Fitting a minibinder to a greasy patch with a charged rim

A binder for this site has to cover exposed isoleucine, tryptophan and leucine side chains while accommodating the positive and negative charges around them. Burying nonpolar surface is generally favorable, but burying a charge without a partner is costly. The target is a winged helix-turn-helix domain-containing protein from unclassified Thermoplasmata, possibly just one domain of it.

Target sequence: MRDVTVKFGNSAGKIWQVLNEKGCLKKDDIIQITNLNETDLHTGIGWLARENKISRQQDWYKLENTNLDSEIGTHAGRIWKILDIWGEADIETIKRLSDLDENQVHLAIGWLAKEDKIKLDEKNKFNLK

Starting minibinder: MTEKEKEYLFSEVRKLKTQEEFKELARKLYEESYKLFHIYLKAADKIEGEIDFDELLEIIDNQ

Modelled complex:
Amino acid sequence: MRDVTVKFGNSAGKIWQVLNEKGCLKKDDIIQITNLNETDLHTGIGWLARENKISRQQDWYKLENTNLDSEIGTHAGRIWKILDIWGEADIETIKRLSDLDENQVHLAIGWLAKEDKIKLDEKNKFNLK
Amino acid sequence: MTEKEKEYLFSEVRKLKTQEEFKELARKLYEESYKLFHIYLKAADKIEGEIDFDELLEIIDNQ
């Protein structure tokens, strides 16, 4: 069973650092500077949102008290319930059961990872800690 | 949802007494009807912590 908390925290740290240096960036600019893939970008943003350290205005991200907590937190609660009910689930199963798109799922996973509530097994299935 | 679907879902939720039964019903609904499963799960989303079954019924009734 892999603990992805370190990985997602590292992604969050890279995003924090480029926003700290540049101020305000669009998603594509963050990707280009950090070389994060979409998955790691969204888990990192969800992590920072749970830390109350990132906001989005239109398409621009900046370091500020979060305005993403209502939506991401609600989705995180839904995914937590799914994992509690089914015991484990991979990304595709989580998408089906939650009725969320892949970006929404990864934002919520980053949020749960910051709360230290989630781990990933060697078959790429998420489990509750 | 149809009148028959609503009556079915209400009868199943009214039987719930434990959180484990809540989970069992979620798994059952997932196999029976995508529509009813998501109505049920989205209603549960609005309840923090342990699921209060009277509150769950009220939320489902308003959908």
């Amino acid at each position: 069973m892999r603990d992805v908390t370190v990985k997602f925290g590292n992604s969050a740290g890279k995003i924090w650092q480029v926003l700290n240096e540049k101020g305000c960036l669009k998603k594509d600019d963050i990707i280009q500077i950090t070389n994060l893939n979409e998955t790691d970008l969204h888990t990192g943003i969800g992590w920072l949102a749970r830390e109350n350290k990132i906001s989005r205005q239109q398409d621009w991200y900046k370091l500020e008290n979060t305005n993403l907590d209502s939506e991401i937190g609600t989705h995180a609660g839904r995914i937590w319930k799914i994992l509690d009910i089914w015991g484990e689930a991979d990304i595709e199963t989580i998408k089906r059961l939650s009725d969320l798109d892949e970006n929404q799922v990864h934002l919520a996973i980053g949020w749960l990872a910051k709360e230290d509530k989630i781990k990933l097994d060697e078959k790429n299935k998420f489990n509750l800690k | 949802m149809t009148e028959k679907e609503k009556e079915y879902l209400f009868s199943e939720v009214r039987k719930l007494k434990t959180q484990e039964e809540f989970k069992e019903l979620a798994r059952k609904l997932y196999e029976e009807s995508y529509k009813l499963f998501h109505i049920y799960l989205k209603a549960a989303d609005k309840i923090e912590g342990e699921i209060d079954f009277d509150e769950l019924l009220e939320i489902i009734d308003n959908q």

All structures and binding effects here come from computation, with no measurement behind them. A script chooses the mutations and applies them to the current lead, the best design so far. The binder has 63 residues, and every higher residue number belongs to the target.

1. Q: Binder K23 pairs with target D84, R27 lies against I85 and W86, and Y34 and K42 both engage D99. What do K23Q, R27V, Y34A and K42R do? A: The variant scores far below the start and cannot be placed reliably on the target. Removing several polar partners at once is a plausible cause.

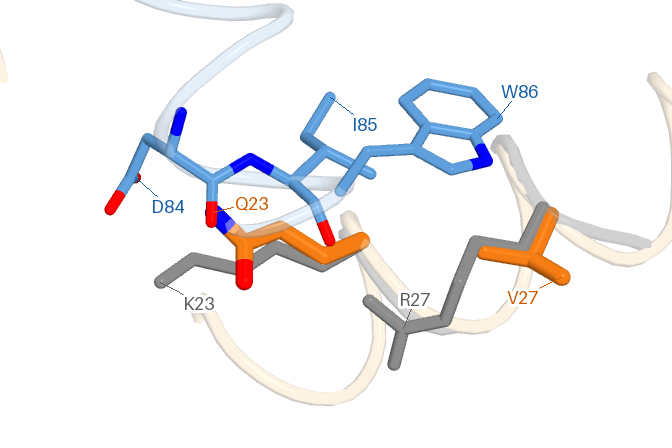
K23Q and R27V near target D84, I85 and W86, with old side chains in gray, new ones in orange and target residues in blue. Each close-up shows one of several predicted models, with close polar atoms joined by dashes; a bond that most other predictions lack is treated as absent in the text.

2. Q: What about R27K, Y30S, Y34F and I51L? R27 and Y30 share target W86, Y30 also meets R96 and L97, Y34 hydrogen-bonds to D99, and loop residue I51 grazes K81. A: The predicted effect is strongly negative, with no dependable binding geometry. Serine probably cannot cover the surface that an aromatic ring does.

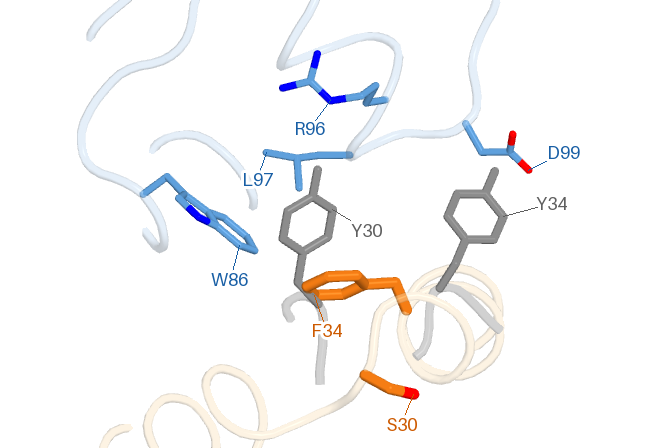
Y30S and Y34F beside target W86, R96, L97 and D99.

3. Q: On binder helix 3, H38 hydrogen-bonds to the backbone of target R96, and D45 forms a salt bridge with R78. How do H38K and D45P fare? A: They score below the start, and the new contacts are uncertain. Proline removes the charge and may also disturb the helix.

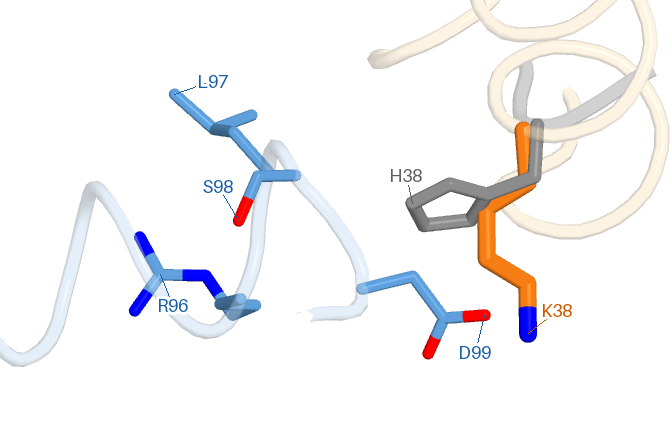
H38K alongside target R96, L97, S98 and D99.

4. Q: R27 hydrogen-bonds to the backbone of target I85, while D45 pairs with R78. What follows from R27L and D45E? A: The pair is predicted to destabilize the complex. No trustworthy arrangement emerges, but leucine's side chain cannot donate that hydrogen bond, which may contribute.

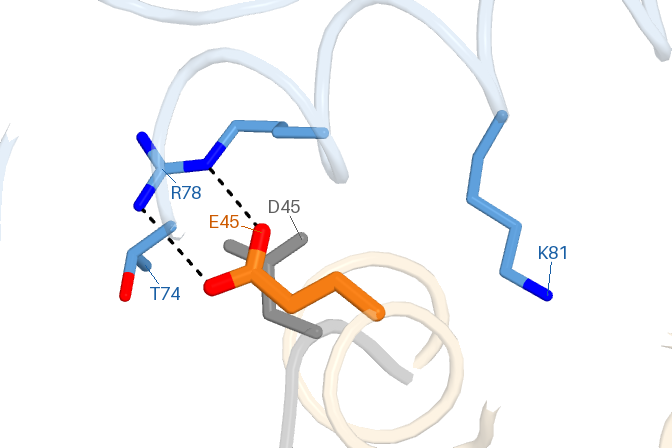
D45E near target T74, R78 and K81.

5. Q: K23 bridges to target D84, and L41 nestles against R78 and I82. What happens with K23M and L41I? A: This variant scores far below the start, its placement unresolved. Methionine gives up the charge, and isoleucine's branch near the backbone may fit less well.

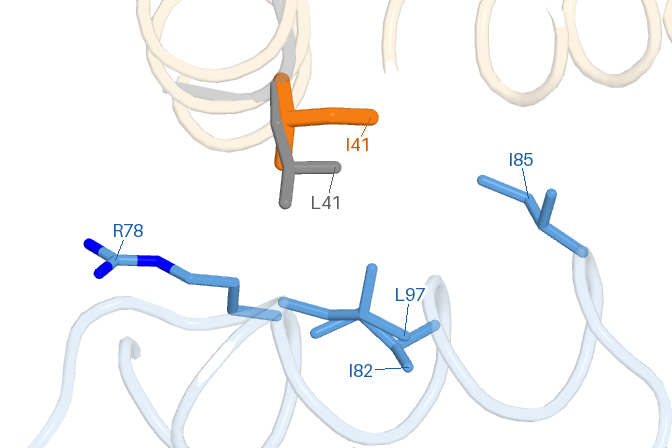
L41I among target R78, I82, I85 and L97.

6. Q: F37 rests on target W86 and L97, and loop residue I47 brushes K81. How do F37W and I47M compare? A: Their predicted effect is negative. Tryptophan may be too bulky here, though there is no reliable structure to check.

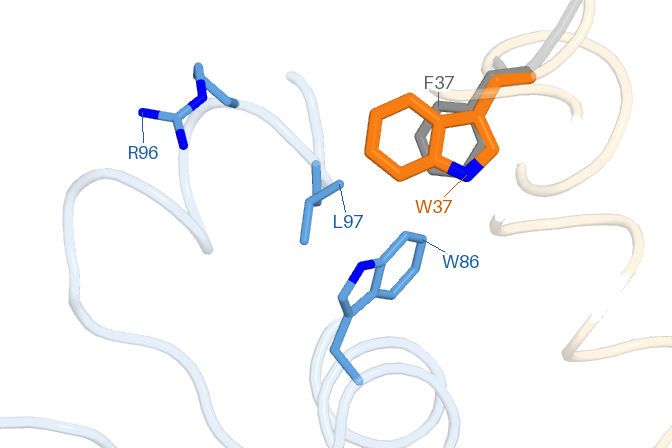
F37W next to target W86, R96 and L97.

7. Q: F37 covers target W86 and L97, while its neighbor H38 meets R96, L97 and D99. What do F37L and H38E bring? A: The variant scores above the start and becomes the current lead, carrying both mutations forward. L37 retains W86, and E38 has no lasting contact. Elsewhere, L41 trades R78 and I82 for W86, and A44 gains a backbone hydrogen bond to K81. The local losses do not explain the gain, which may reflect a shift across the interface.

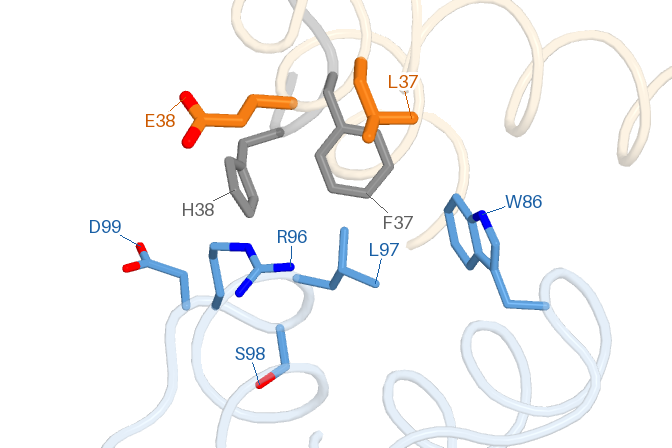
F37L and H38E with target W86 and R96 through D99.

8. Q: In the current lead, R27 and L37 both touch target W86, and R27 bonds to the I85 backbone. What comes of R27Q with L37Y? A: They are predicted to destabilize the complex greatly, leaving its geometry unclear. Glutamine may lack arginine's reach, but the two mutations cannot be separated here.

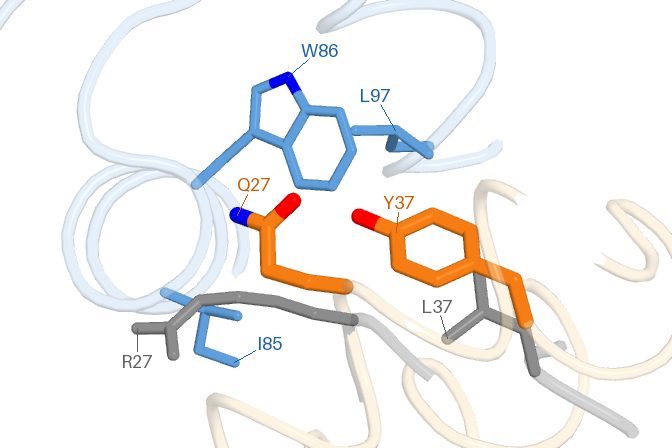
R27Q and L37Y near target I85, W86 and L97.

9. Q: Y34 now touches target L97 and bonds to the R96 backbone, and I47 makes a backbone hydrogen bond to K81. What about Y34Q and I47M? A: The result scores far below the current lead. Its contacts cannot be assigned, though losing the ring beside L97 could matter.

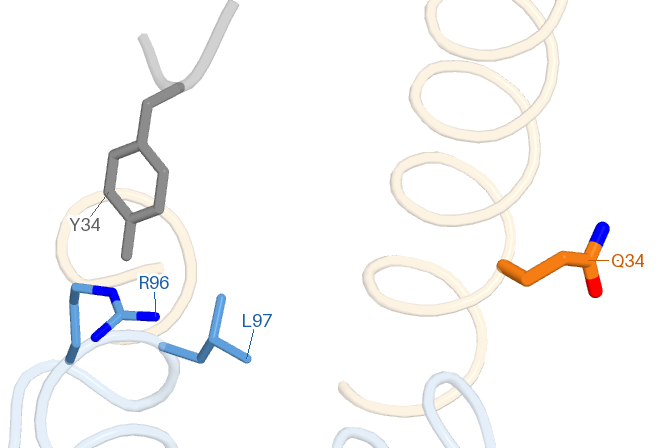
Y34Q beside target R96 and L97.

10. Q: L41 touches target W86, D45 pairs with R78, A44 bonds to K81, and G49 skims that same lysine. How do L41Q, A44M, D45T and G49N fare? A: The predicted effect is large and negative, with no settled binding mode. Losing a nonpolar side chain and a salt bridge together is a likely cost.

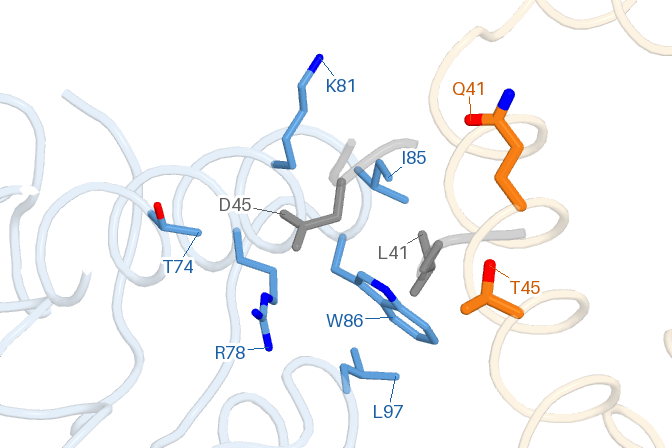
L41Q and D45T with target residues including R78, K81 and W86.

11. Q: R27 and Y34 hydrogen-bond to the target backbone at I85 and R96, respectively. What do R27Q and Y34F do? A: Together they score far below the current lead. The modelled placement is unreliable, but shortening one side chain and removing the other's hydroxyl may sacrifice both bonds.

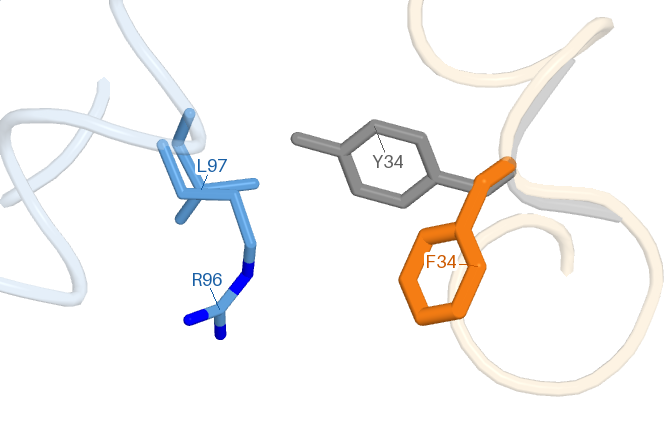
Y34F near target R96 and L97.

12. Q: On helix 2, F22 just reaches target I85, and A26 sits against I85 and W86. What happens with F22P and A26N? A: This pair is predicted to destabilize the complex severely, and no clear arrangement results. Proline may distort the helix, while asparagine may crowd a nonpolar spot.

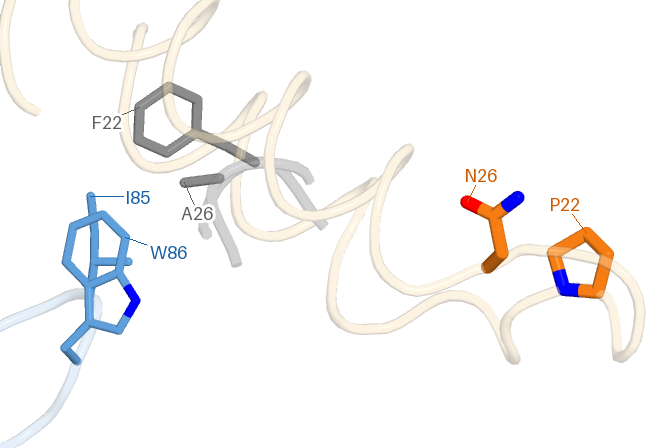
A26N and F22P facing target I85 and W86.

13. Q: E3 and F10 on helix 1 have no persistent target contact, F22 grazes I85, and L37 touches W86. What about E3K, F10L, F22W and L37Y? A: The predicted effect is positive, and all four enter the current lead. W22 lies against K81 and I85, while Y37 touches L97 and hydrogen-bonds to its backbone. D45 gains a salt bridge to K81, although the A44 and I47 backbone bonds disappear. The larger aromatics plausibly help, but neither is tested alone. Since L37Y also appears in variant 8, suspicion there shifts toward R27Q.

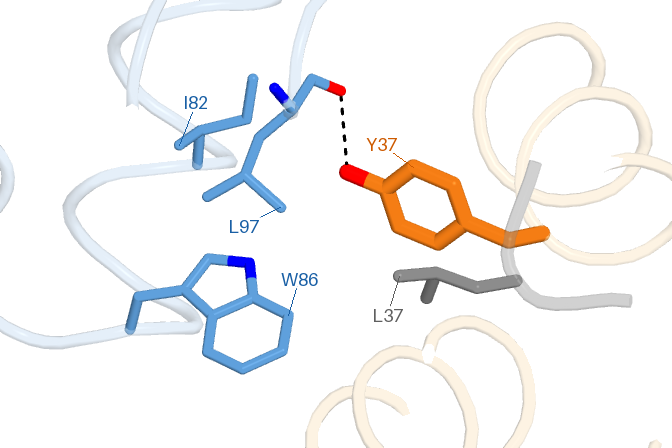
L37Y among target I82, W86 and L97.

14. Q: R27 and Y34 bond to the target backbone, K42 brushes R78, and A44 rests against K81. How do R27N, Y34F, K42I and A44D compare? A: They score far below the current lead, without a credible bound structure. As in variant 11, losing hydrogen bonds to the backbone may be responsible.

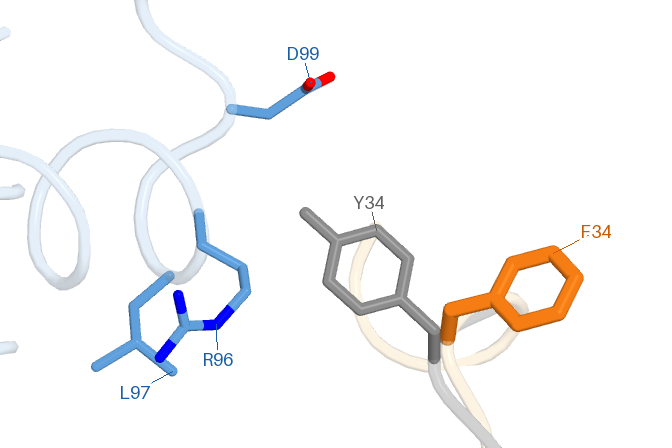
Y34F with target R96, L97 and D99.

15. Q: K23 pairs with target D84, E38 sits near the similarly charged D99, K42 skims R78, and D45 bridges R78 and K81. What follows from K23G, E38Q, K42R and D45E? A: The predicted effect is strongly negative. Q38 bonds to the L97 backbone, R42 pairs with D99 but approaches the positive R78, and E45 keeps the bridge to R78 but not K81. G23 only grazes I85, so losing D84 and loosening the helix may outweigh the gains.

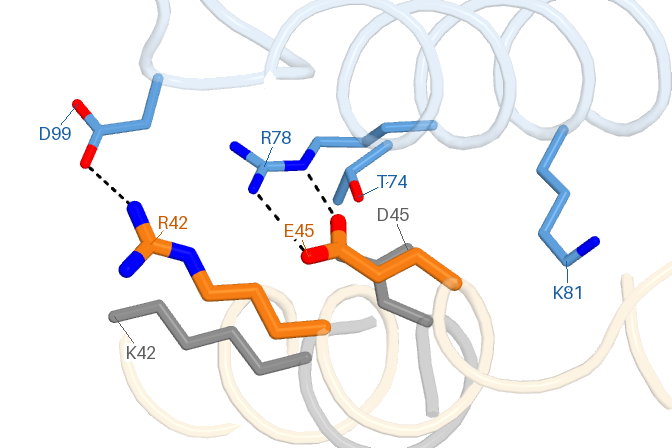
D45E and K42R near target T74, R78, K81 and D99.

16. Q: W22 covers target K81 and I85, and L41 leans on R78. What do W22F and L41I do? A: They are predicted to destabilize the complex substantially. Both replacements make only glancing contact, and D45 loses its bridge to K81, although K42 gains one to D99. Looser packing is the likely explanation.

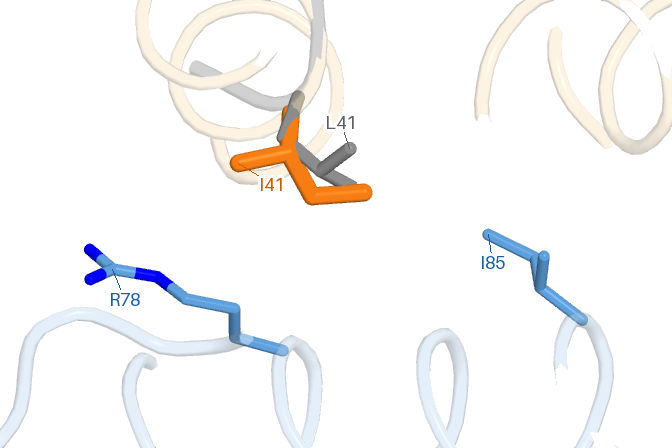
L41I beside target R78 and I85.

17. Q: Y30 lies on target W86 and L97, E38 is near D99, D45 pairs with R78 and K81, and I51 has no regular partner. What about Y30L, E38Q, D45Y and I51L? A: The variant scores far below the current lead, and its contacts are undetermined. Replacing an acid with a bulky ring between positive residues may be costly, as may shrinking position 30.

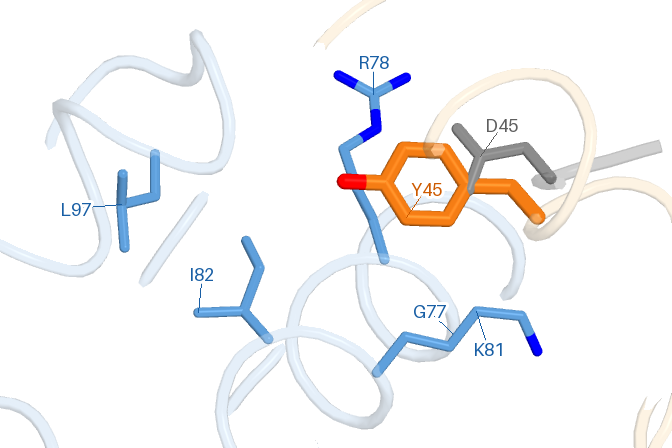
D45Y with target residues including R78, K81 and I82.

18. Q: With Y30 still on target W86 and L97, and E38 near the negative D99, how do Y30F and E38H fare? A: They are predicted to stabilize the complex, and both join the current lead. F30 keeps the ring's contacts, suggesting that the hydroxyl is dispensable. The restored H38 bonds to the R96 backbone as Y34 releases it, and touches L97, S98 and D99. Relieved repulsion and closer packing may help, which would mean variant 7 gains despite H38E, though neither variant isolates this position.

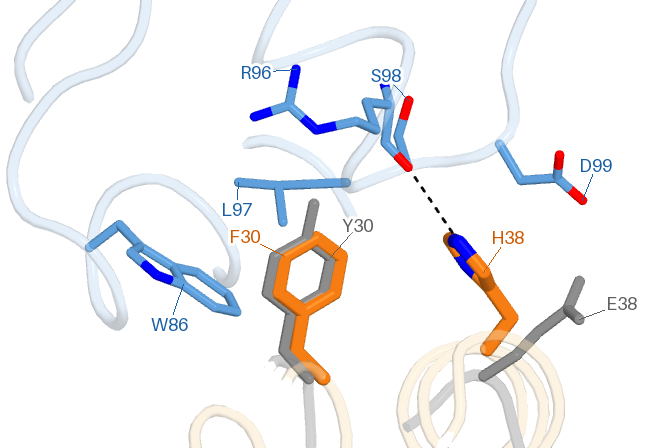
Y30F and E38H beside target W86 and R96 through D99.

19. Q: R27 touches target I85 and W86 and bonds to the I85 backbone, while A44 touches K81 and makes a backbone hydrogen bond to it. What comes of R27K and A44H? A: This variant scores below the current lead. Both replacements keep their packing partners but lose the hydrogen bonds, and A26 slips off I85. Packing alone seems not to make up for those bonds.

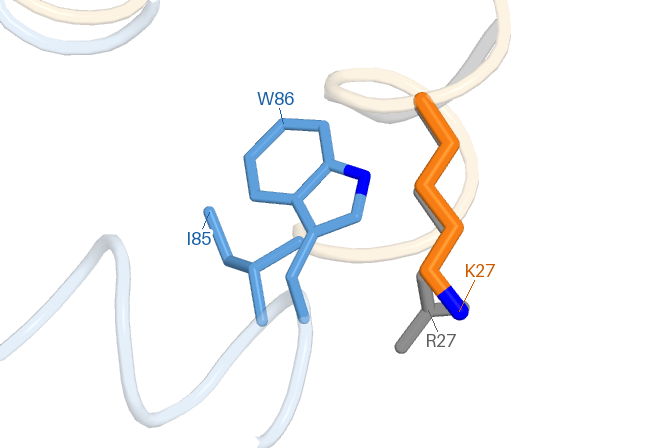
R27K next to target I85 and W86.

The best design overall is variant 18, which scores far above the start and has a confidently predicted interface. It carries E3K, F10L, F22W, Y30F and F37Y relative to the start, with position 38 back at histidine.

Final sequence: MTKKEKEYLLSEVRKLKTQEEWKELARKLFEESYKLYHIYLKAADKIEGEIDFDELLEIIDNQ

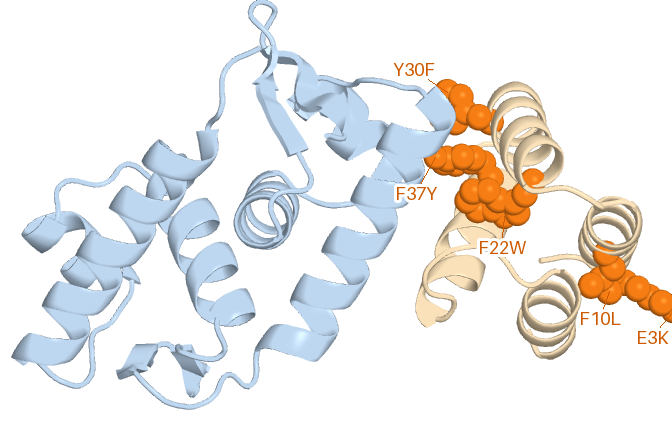
The whole final complex, with the target in pale blue, the binder in pale orange and side chains that differ from the start as orange spheres.

Against this target, the predictions favor aromatic cover for the nonpolar patch: binder W22 on target K81 and I85, and F30 and Y37 on W86 and L97. A small A26 fits against I85, and L41 meets R78 and I82. They also favor side chains that hydrogen-bond to the target's backbone, with R27 reaching I85, Y37 reaching L97 and H38 reaching R96. Around the rim, K23 complements D84, D45 complements R78, and K42 and the Y34 hydroxyl meet D99.

Because mutations always come in groups, individual preferences remain inferences. Still, every variant that changes K23, R27, Y34, L41 or D45 scores below its parent, even when the replacement is chemically similar. The predictions favor keeping those residues, and avoiding proline in the contact helices, larger side chains at positions 26 and 44, and loss of the ring at position 30.